Designing a minibinder against a DUF3617 family protein

An arginine stands beside a patch of alanine, valine and phenylalanine on the target's strands, setting a positive charge next to a greasy surface. The target is a DUF3617 family protein from Pseudomonadota, possibly a single domain of it, and the binder has 94 residues. Every verdict on binding here is a prediction drawn from a computed structure, and nothing is measured.

Target sequence: MEAIMRTRIRLLTRLGFLSVLAVLGQGPASADELPSKGVTPYMTHFVFRPVQSLDIAGLGKAVLLEAVGTTENMKGEKMLDKMSARCNALSVDSGPKKYIDGACVLADADGDMIFSTFDTRDVDPAQPEFKCGTHIITGGTGKYKGITGREPFACNAMPNLAGAGGYTAMDIPHTTTWEIKPAS

Starting binder: MKSKDIDMEGFEKEFKSPMPALLVLVLVLEELFGAEVEVEAEADPKRKKLNVEMTVTSPKGLVITVNFSIGESKKDVRKVNRIRKRIFKKLDEE

Co-folded model of the target and the binder:
């Protein structure tokens, strides 16, 4: 008799309703139009927590991670500045396989969003300072509709606190090349 | 929220594997549609596949259940994108 282990992943949110209310309180995407493309150095200040340990056949032992944080534009510009960030990721560490693969959403004060994925195996050799991996921008809403881009990043671990209970903090600088294509 | 208000043109093209595509789909469903999403997975190690049951509950109470299998390869991104399109269509029709 074969026993097949079922792994259950539950992702719930209570904040989606508040995002809708924030959008209703804003005028059309502020008159401050973004340029159509750019290179933006920005930092994400993250707190990560493990959510669940998983035994996924073919991947070995894995940990589901959740992260929340904020963004900071490193030049004092508006793009990718003061956004909320949320990520879900799978951290694999099973002998020869060691990587983190995940997805993120950023939201600005207007409630407009940028979606991305990231993979710590995807290191851009042309960006020697950003060896932790690369985000790929997969789309956006509102003023970010039509956005694409790539975000090589580094991982700067913050000092641990004894009472943090398994939470870790990390500063993640990015060098982001992005483009917003006009609506068709 | 309608699916046309979301830019998903990069969805299939920019993913290297199906797991990140699924994670983005969950974030979109939760953050943009306000849906509750449950993902239940069962490994098939001999076939190197993950059998997935995804249950999406809209704010209005529509329940959408989909079952699919994904491996690690980029070709399975197309499967996730077809699942996304099916879910989005049902949510738009609500």
């Amino acid at each position: 008799m074969e026993a097949i282990m079922r792994t259950r992943i539950r992702l719930l949110t209570r904040l989606g309703f508040l995002s809708v209310l924030a959008v209703l309180g804003q005028g059309p995407a502020s008159a401050d139009e973004l340029p159509s493309k750019g290179v933006t150095p920005y930092m994400t200040h993250f707190v990560f927590r493990p959510v669940q340990s998983l035994d996924i056949a073919g991947l070995g032992k894995a940990v589901l991670l959740e992260a929340v944080g904020t963004t900071e534009n490193m030049k004092g510009e508006k793009m990718l500045d003061k956004m909320s960030a949320r990520c879900n990721a799978l951290s694999v560490d099973s002998g020869p396989k060691k990587y983190i693969d995940g997805a993120c959403v950023l939201a600005d004060a207007d409630g407009d969003m940028i979606f991305s994925t990231f993979d710590t195996r995807d290191v851009d050799p042309a960006q020697p300072e950003f060896k932790c991996g690369t985000h790929i921008i997969t789309g956006g809403t509102g003023k970010y509709k039509g956005i694409t881009g790539r975000e090589p990043f580094a991982c700067n671990a913050m000092p641990n606190l004894a009472g943090a209970g398994g939470y870790t903090a990390m500063d993640i600088p990015h060098t982001t090349t992005w483009e917003i294509k006009p609506a068709s | 929220m309608k699916s046309k208000d979301i830019d998903m043109e990069g969805f299939e093209k920019e993913f290297k594997s199906p797991m990140p595509a699924l994670l983005v789909l969950v974030l979109v469903l939760e953050e943009l549609f306000g849906a509750e999403v449950e993902v239940e997975a069962e490994a098939d190690p001999k076939r190197k596949k993950l059998n997935v049951e995804m249950t999406v509950t809209s704010p209005k109470g529509l329940v959408i259940t989909v079952n699919f299998s994904i491996g690690e390869s980029k070709k399975d991104v197309r499967k996730v994108n077809r699942i996304r399109k099916r879910i989005f269509k049902k949510l738009d029709e609500e």

Each variant alters the working design, the best binder so far, and is compared with it.

Problem: What does L27Q do in the binder's second helix?

Solution: It is predicted to diminish binding. Leucine rests against target Arg86, Ala103, Cys104 and Val105, whereas the glutamine variant cannot be placed reliably. A polar amide probably suits this largely nonpolar patch poorly.

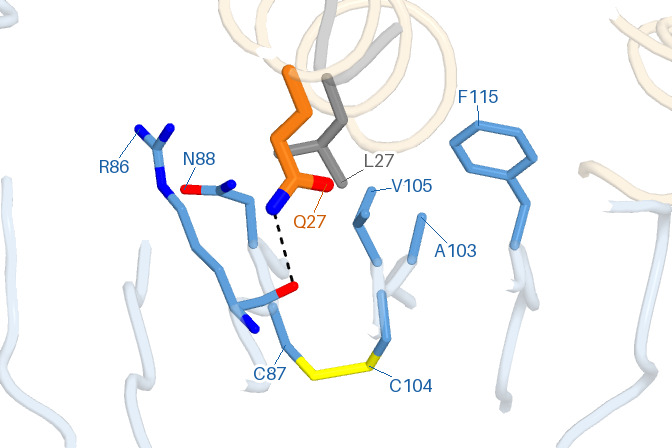
L27Q, with the old side chain gray, the new one orange, and target residues including Arg86, Ala103 and Val105 blue. Here and below, any dashes link polar atoms that lie close in one sampled model; the text counts only contacts that most of the models share.

Problem: How does V37Y fare in the binder's first strand?

Solution: The change is computed to be unfavorable. Valine only grazes target Leu11 and Leu12, and with tyrosine the model settles on no dependable complex. The ring may be too bulky, though these faint contacts leave the cause open.

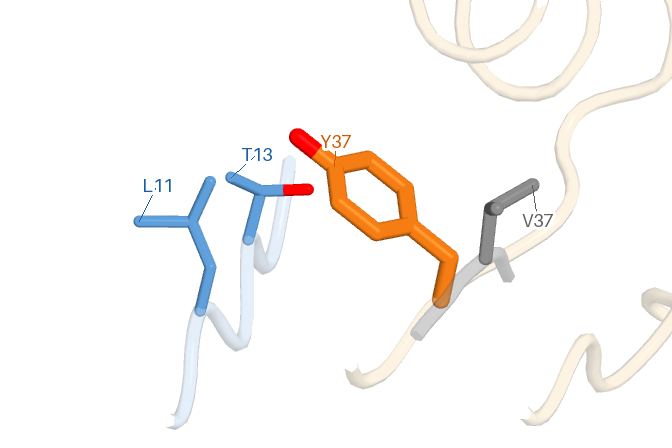
V37Y beside target Leu11 and Thr13.

Problem: What follows from L23Y in the second helix?

Solution: Predicted binding diminishes. Leucine lies against target Asn88 and Gly102, while the tyrosine variant's position is uncertain. Glycine lets a neighbor approach the target backbone closely, perhaps too closely to fit a ring here.

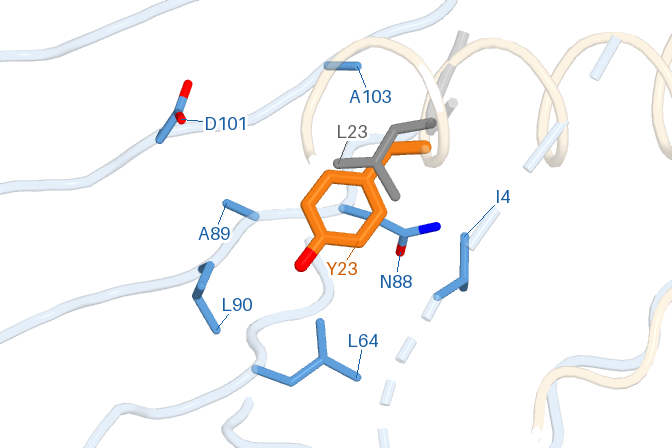
L23Y near target Asn88, Leu90, Asp101 and Ala103.

Problem: What is the effect of D7S, in the loop before the binder's first helix?

Solution: It is predicted to boost binding greatly, and it joins the working design. Like aspartate, serine pairs its backbone with target Gly140, leans on Lys145 and hydrogen-bonds to the backbone of Gly146. It adds a side-chain bond to the Gly140 backbone, plausibly because a hydroxyl can donate a hydrogen bond where a carboxylate cannot.

Elsewhere, binder Ile6 and Val24 gain contact with target Phe115, while binder Lys16 loses its salt bridge to target Asp122.

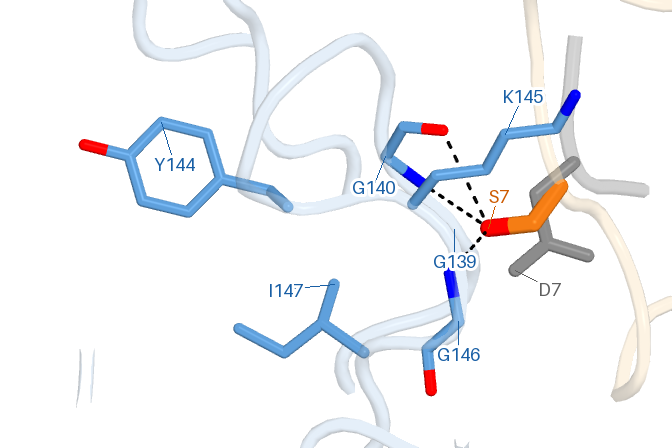
D7S with target Gly140, Lys145 and Gly146.

Problem: With Ser7 in the binder, what does L23Q do?

Solution: It is computed to be strongly unfavorable. Leucine sits over target Gly102, but glutamine yields no trustworthy arrangement. Burying an amide there may cost it bonds to water without offering replacements.

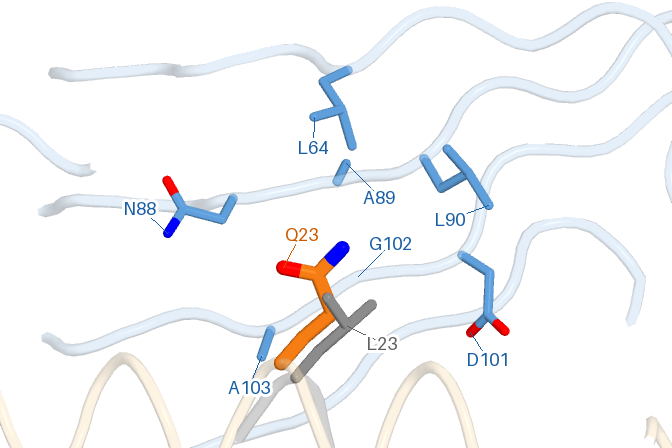
L23Q among target Asn88, Leu90 and Gly102.

Problem: How does L23Y behave in this same background?

Solution: It is predicted to diminish binding sharply. Leucine's fit against target Gly102 again gives way to an unresolved complex. Together, the tyrosine and glutamine variants suggest a need for a nonpolar side chain of moderate size.

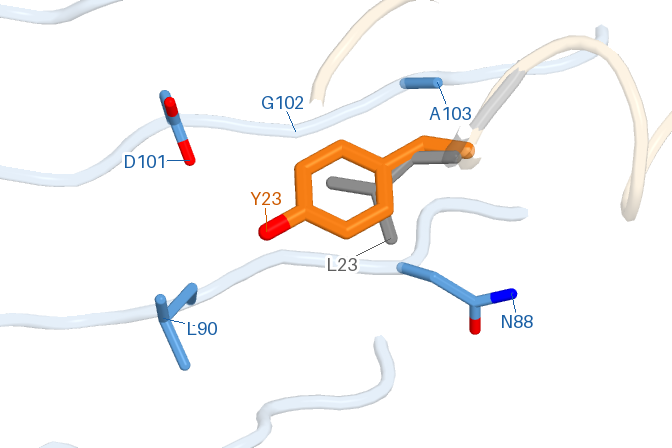
L23Y with target Asn88, Gly102 and Ala103.

Problem: What happens with L32A, late in the second helix?

Solution: The change is computed to be favorable and is carried forward. Leucine presses on target Thr141, whereas alanine just brushes Met113 and Phe115. Binder Glu42 also gains a salt bridge to target Arg6. A smaller side chain may let the binder settle differently, but the local contacts do not explain the gain.

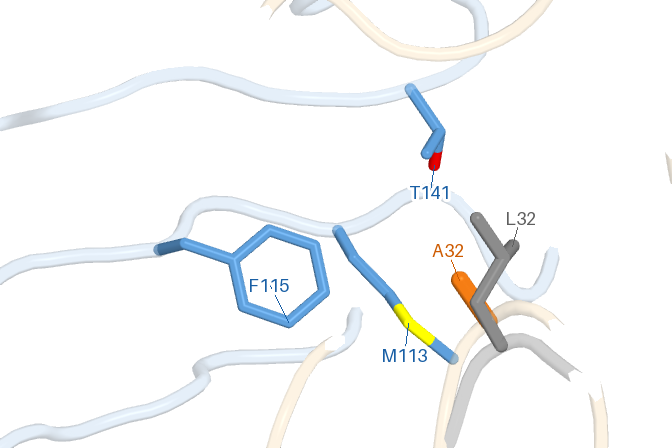
L32A beside target Met113, Phe115 and Thr141.

Problem: What about P20A, early in that helix?

Solution: Predicted binding stays about level, and proline remains. Alanine keeps proline's contact with target Thr117 but loses Asp101. Binder Ser17 gains a hydrogen bond to that aspartate and binder Leu23 meets target Asn88, which may compensate.

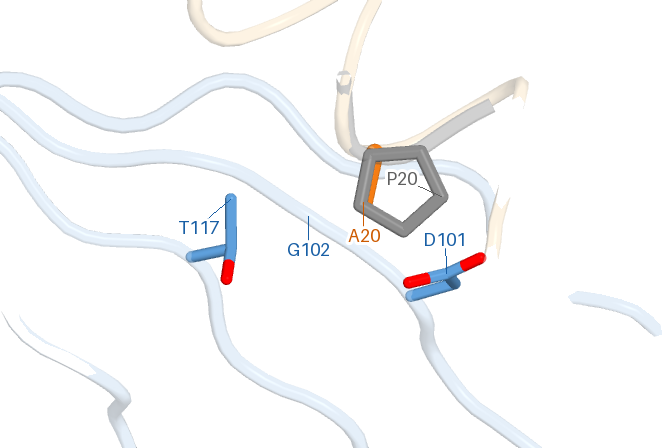
P20A near target Asp101, Gly102 and Thr117.

Problem: How does A41L affect the design from its place in the first strand?

Solution: It is computed to be neutral and is not kept. Alanine skims target Thr7 and Arg8, and leucine skims only Thr7. Binder Leu50 gains packing against target Ile56 as binder Ile6 loses target Phe115, possibly an even trade.

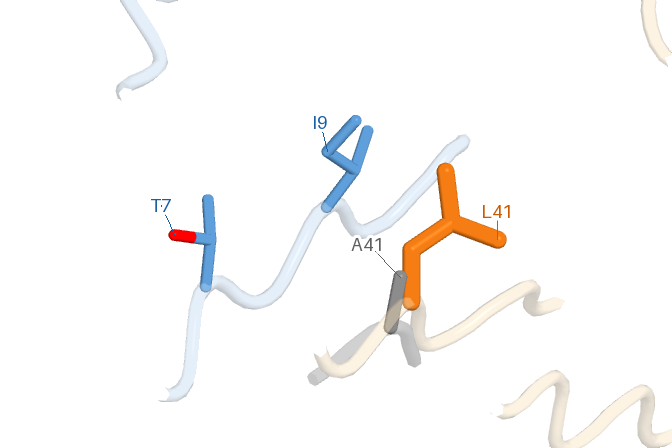
A41L with target Thr7 and Ile9.

Problem: What comes of E38M, which removes a charge from the same strand?

Solution: Little changes in predicted binding, so glutamate stays. It hardly reaches target Arg10, whereas methionine lies against that residue. The added packing may simply replace a weak attraction between charges.

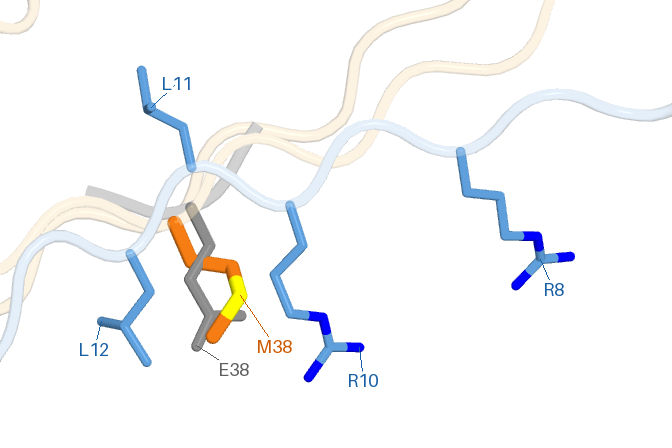
E38M beside target Arg8, Arg10 and Leu11.

Problem: Next door, what does V39N do?

Solution: It is predicted to diminish binding greatly. Valine lightly touches target Ile9 and Arg10, and asparagine holds no lasting contact. Binder Ile6 and Val24 also lose target Phe115, and binder Val26 loses target Leu11. Valine suits strands much better than asparagine does, so it may support the fold that positions these other residues.

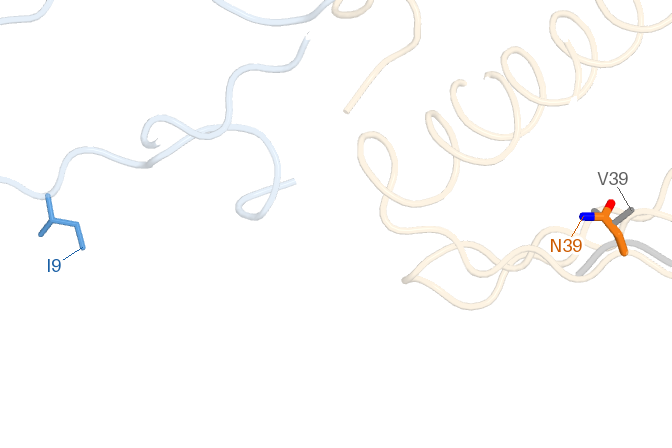
V39N next to target Ile9.

Problem: How does L50I fare in the binder's second strand?

Solution: The computed effect is negligible, and leucine is retained. Either isomer makes only glancing contact with target Ile56, so the position of the branch probably matters little.

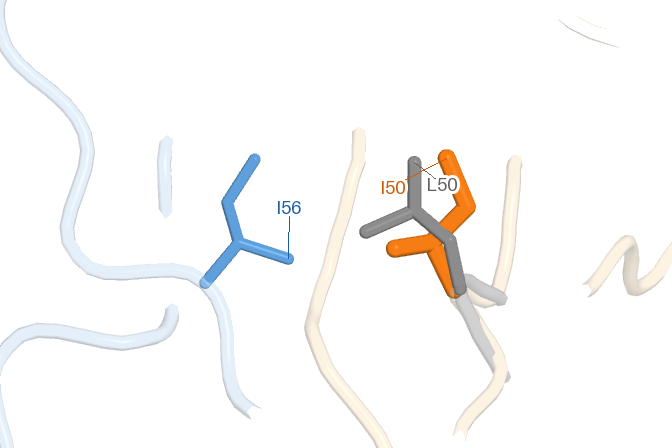
L50I next to target Ile56.

Problem: What results when G10Q adds a side chain to the first helix?

Solution: Binding is predicted to be much the same, and glycine stays. A faint contact with target Thr138 gives way to packing against Thr148, a reminder that a new contact need not bring a gain.

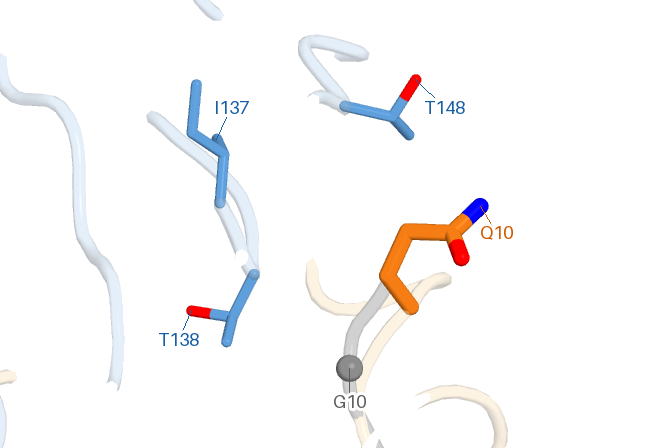
G10Q with target Ile137, Thr138 and Thr148.

Problem: What does E31M do in the second helix?

Solution: This change is computed to be highly unfavorable. Glutamate forms a salt bridge with target Arg86 and rests on Met113. Methionine meets target Val105 and Met113 but cannot pair with the charge, which is the likely cost. Binder Val24 and Leu27 also lose target Phe115, and binder Pro45 loses target Ala57.

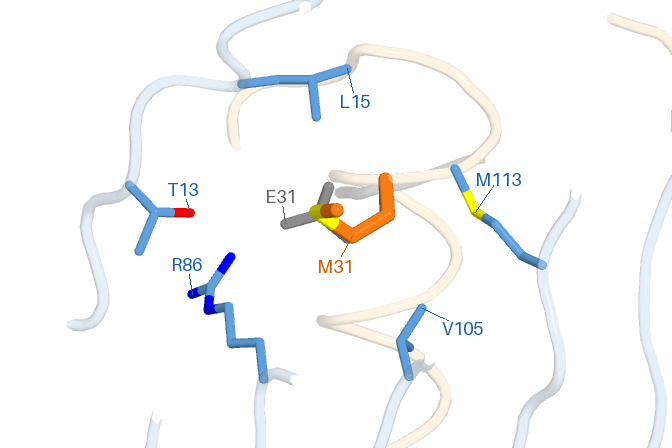
E31M near target Arg86, Val105 and Met113.

Problem: One helical turn earlier, what is the effect of L27Y?

Solution: Predicted binding diminishes steeply. Tyrosine keeps leucine's partners, target Arg86, Ala103, Cys104, Val105 and Phe115, adds Cys87 and Asn88, and hydrogen-bonds to Asn88 and Ala103. Binder Ser17 and Leu23 gain contacts too. However, binder Val24 loses target Ala103 and Phe115, and binder Ile6 also leaves that phenylalanine. The larger ring may win its contacts by prying its neighbors off the nonpolar patch.

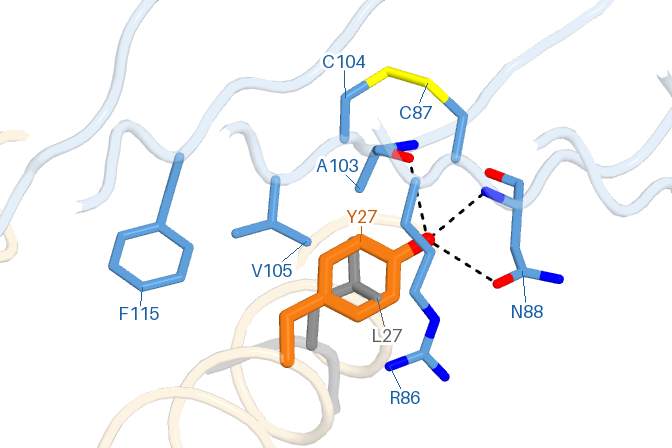
L27Y among target Arg86, Asn88, Ala103 and Phe115.

Problem: How does K46N fare in the loop after the first strand?

Solution: It is computed to make no real difference and is set aside. Lysine scarcely reaches target Glu2 and asparagine finds no steady partner, so there is probably little to lose.

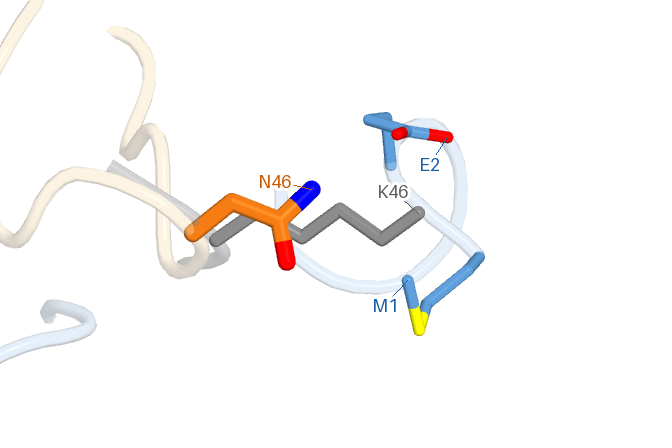
K46N near target Met1 and Glu2.

Problem: What does F15V do in the loop between the binder's first two helices?

Solution: It is predicted to boost binding and enters the working design. Phenylalanine covers target Thr117 and Thr138, while valine keeps only Thr117. Binder Phe11 now rests on target Thr138 and forms a backbone hydrogen bond with it, and binder Glu9 gains a salt bridge to target Lys181. Removing the ring may let the first helix draw closer.

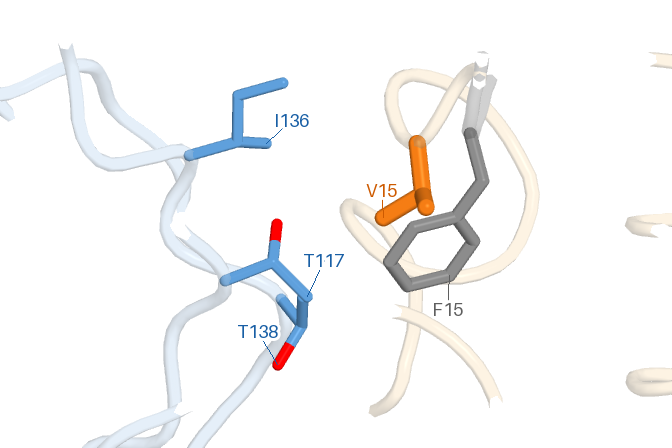
F15V with target Thr117, Ile136 and Thr138.

Problem: With Ala32 and Val15 in the binder, what happens when S7D restores the original aspartate?

Solution: The reversal is computed to be unfavorable, so serine stays. Aspartate preserves the backbone pairing with target Gly140 and the contact with Lys145, but lacks serine's side-chain bonds to Gly140 and Gly146. Binder Glu9 loses target Thr148 and Lys181, and binder Lys16 nears the like charge of target Arg150. This again suggests that the target loop prefers a small hydroxyl.

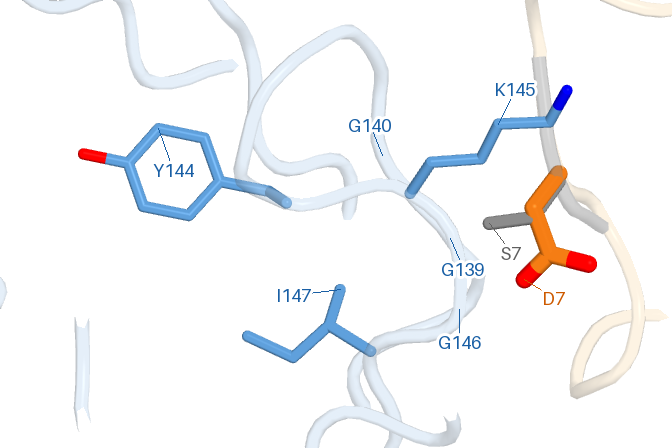
S7D beside target Gly140, Lys145 and Gly146.

The best design overall is D7S+L32A+F15V. It is predicted to bind far better than the start, and its interface is modelled with confidence.

Final binder: MKSKDISMEGFEKEVKSPMPALLVLVLVLEEAFGAEVEVEAEADPKRKKLNVEMTVTSPKGLVITVNFSIGESKKDVRKVNRIRKRIFKKLDEE

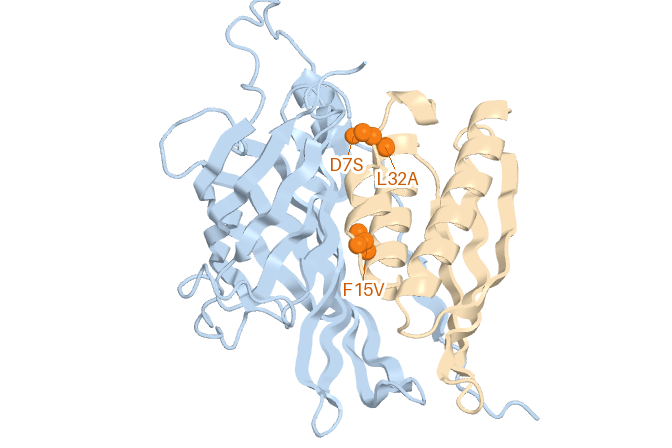
The final complex, with the target pale blue, the binder pale orange and side chains that differ from the start as orange spheres.

The predictions favor a binder that lays a helix across the target's strands. Binder Leu23 covers target Gly102, while binder Val24 and Leu27 meet the patch around target Ala103 and Phe115. Positions 23 and 27 do best with leucine, and both glutamine and tyrosine are disfavored there. Beside them, binder position 31 favors a glutamate to pair with target Arg86.

Around that core, the predictions favor smaller side chains on the binder: serine at 7 to bond with the backbone of target Gly140 and Gly146, valine at 15 against target Thr117, and alanine at 32. The changes tried at binder positions 10, 20, 38, 41, 46 and 50 make little computed difference. Avoid tyrosine at 37 and asparagine at 39, even though the valines there scarcely meet the target, and be wary of added contacts that come at the expense of the salt bridge to target Arg86 or the helix's packing against target Phe115.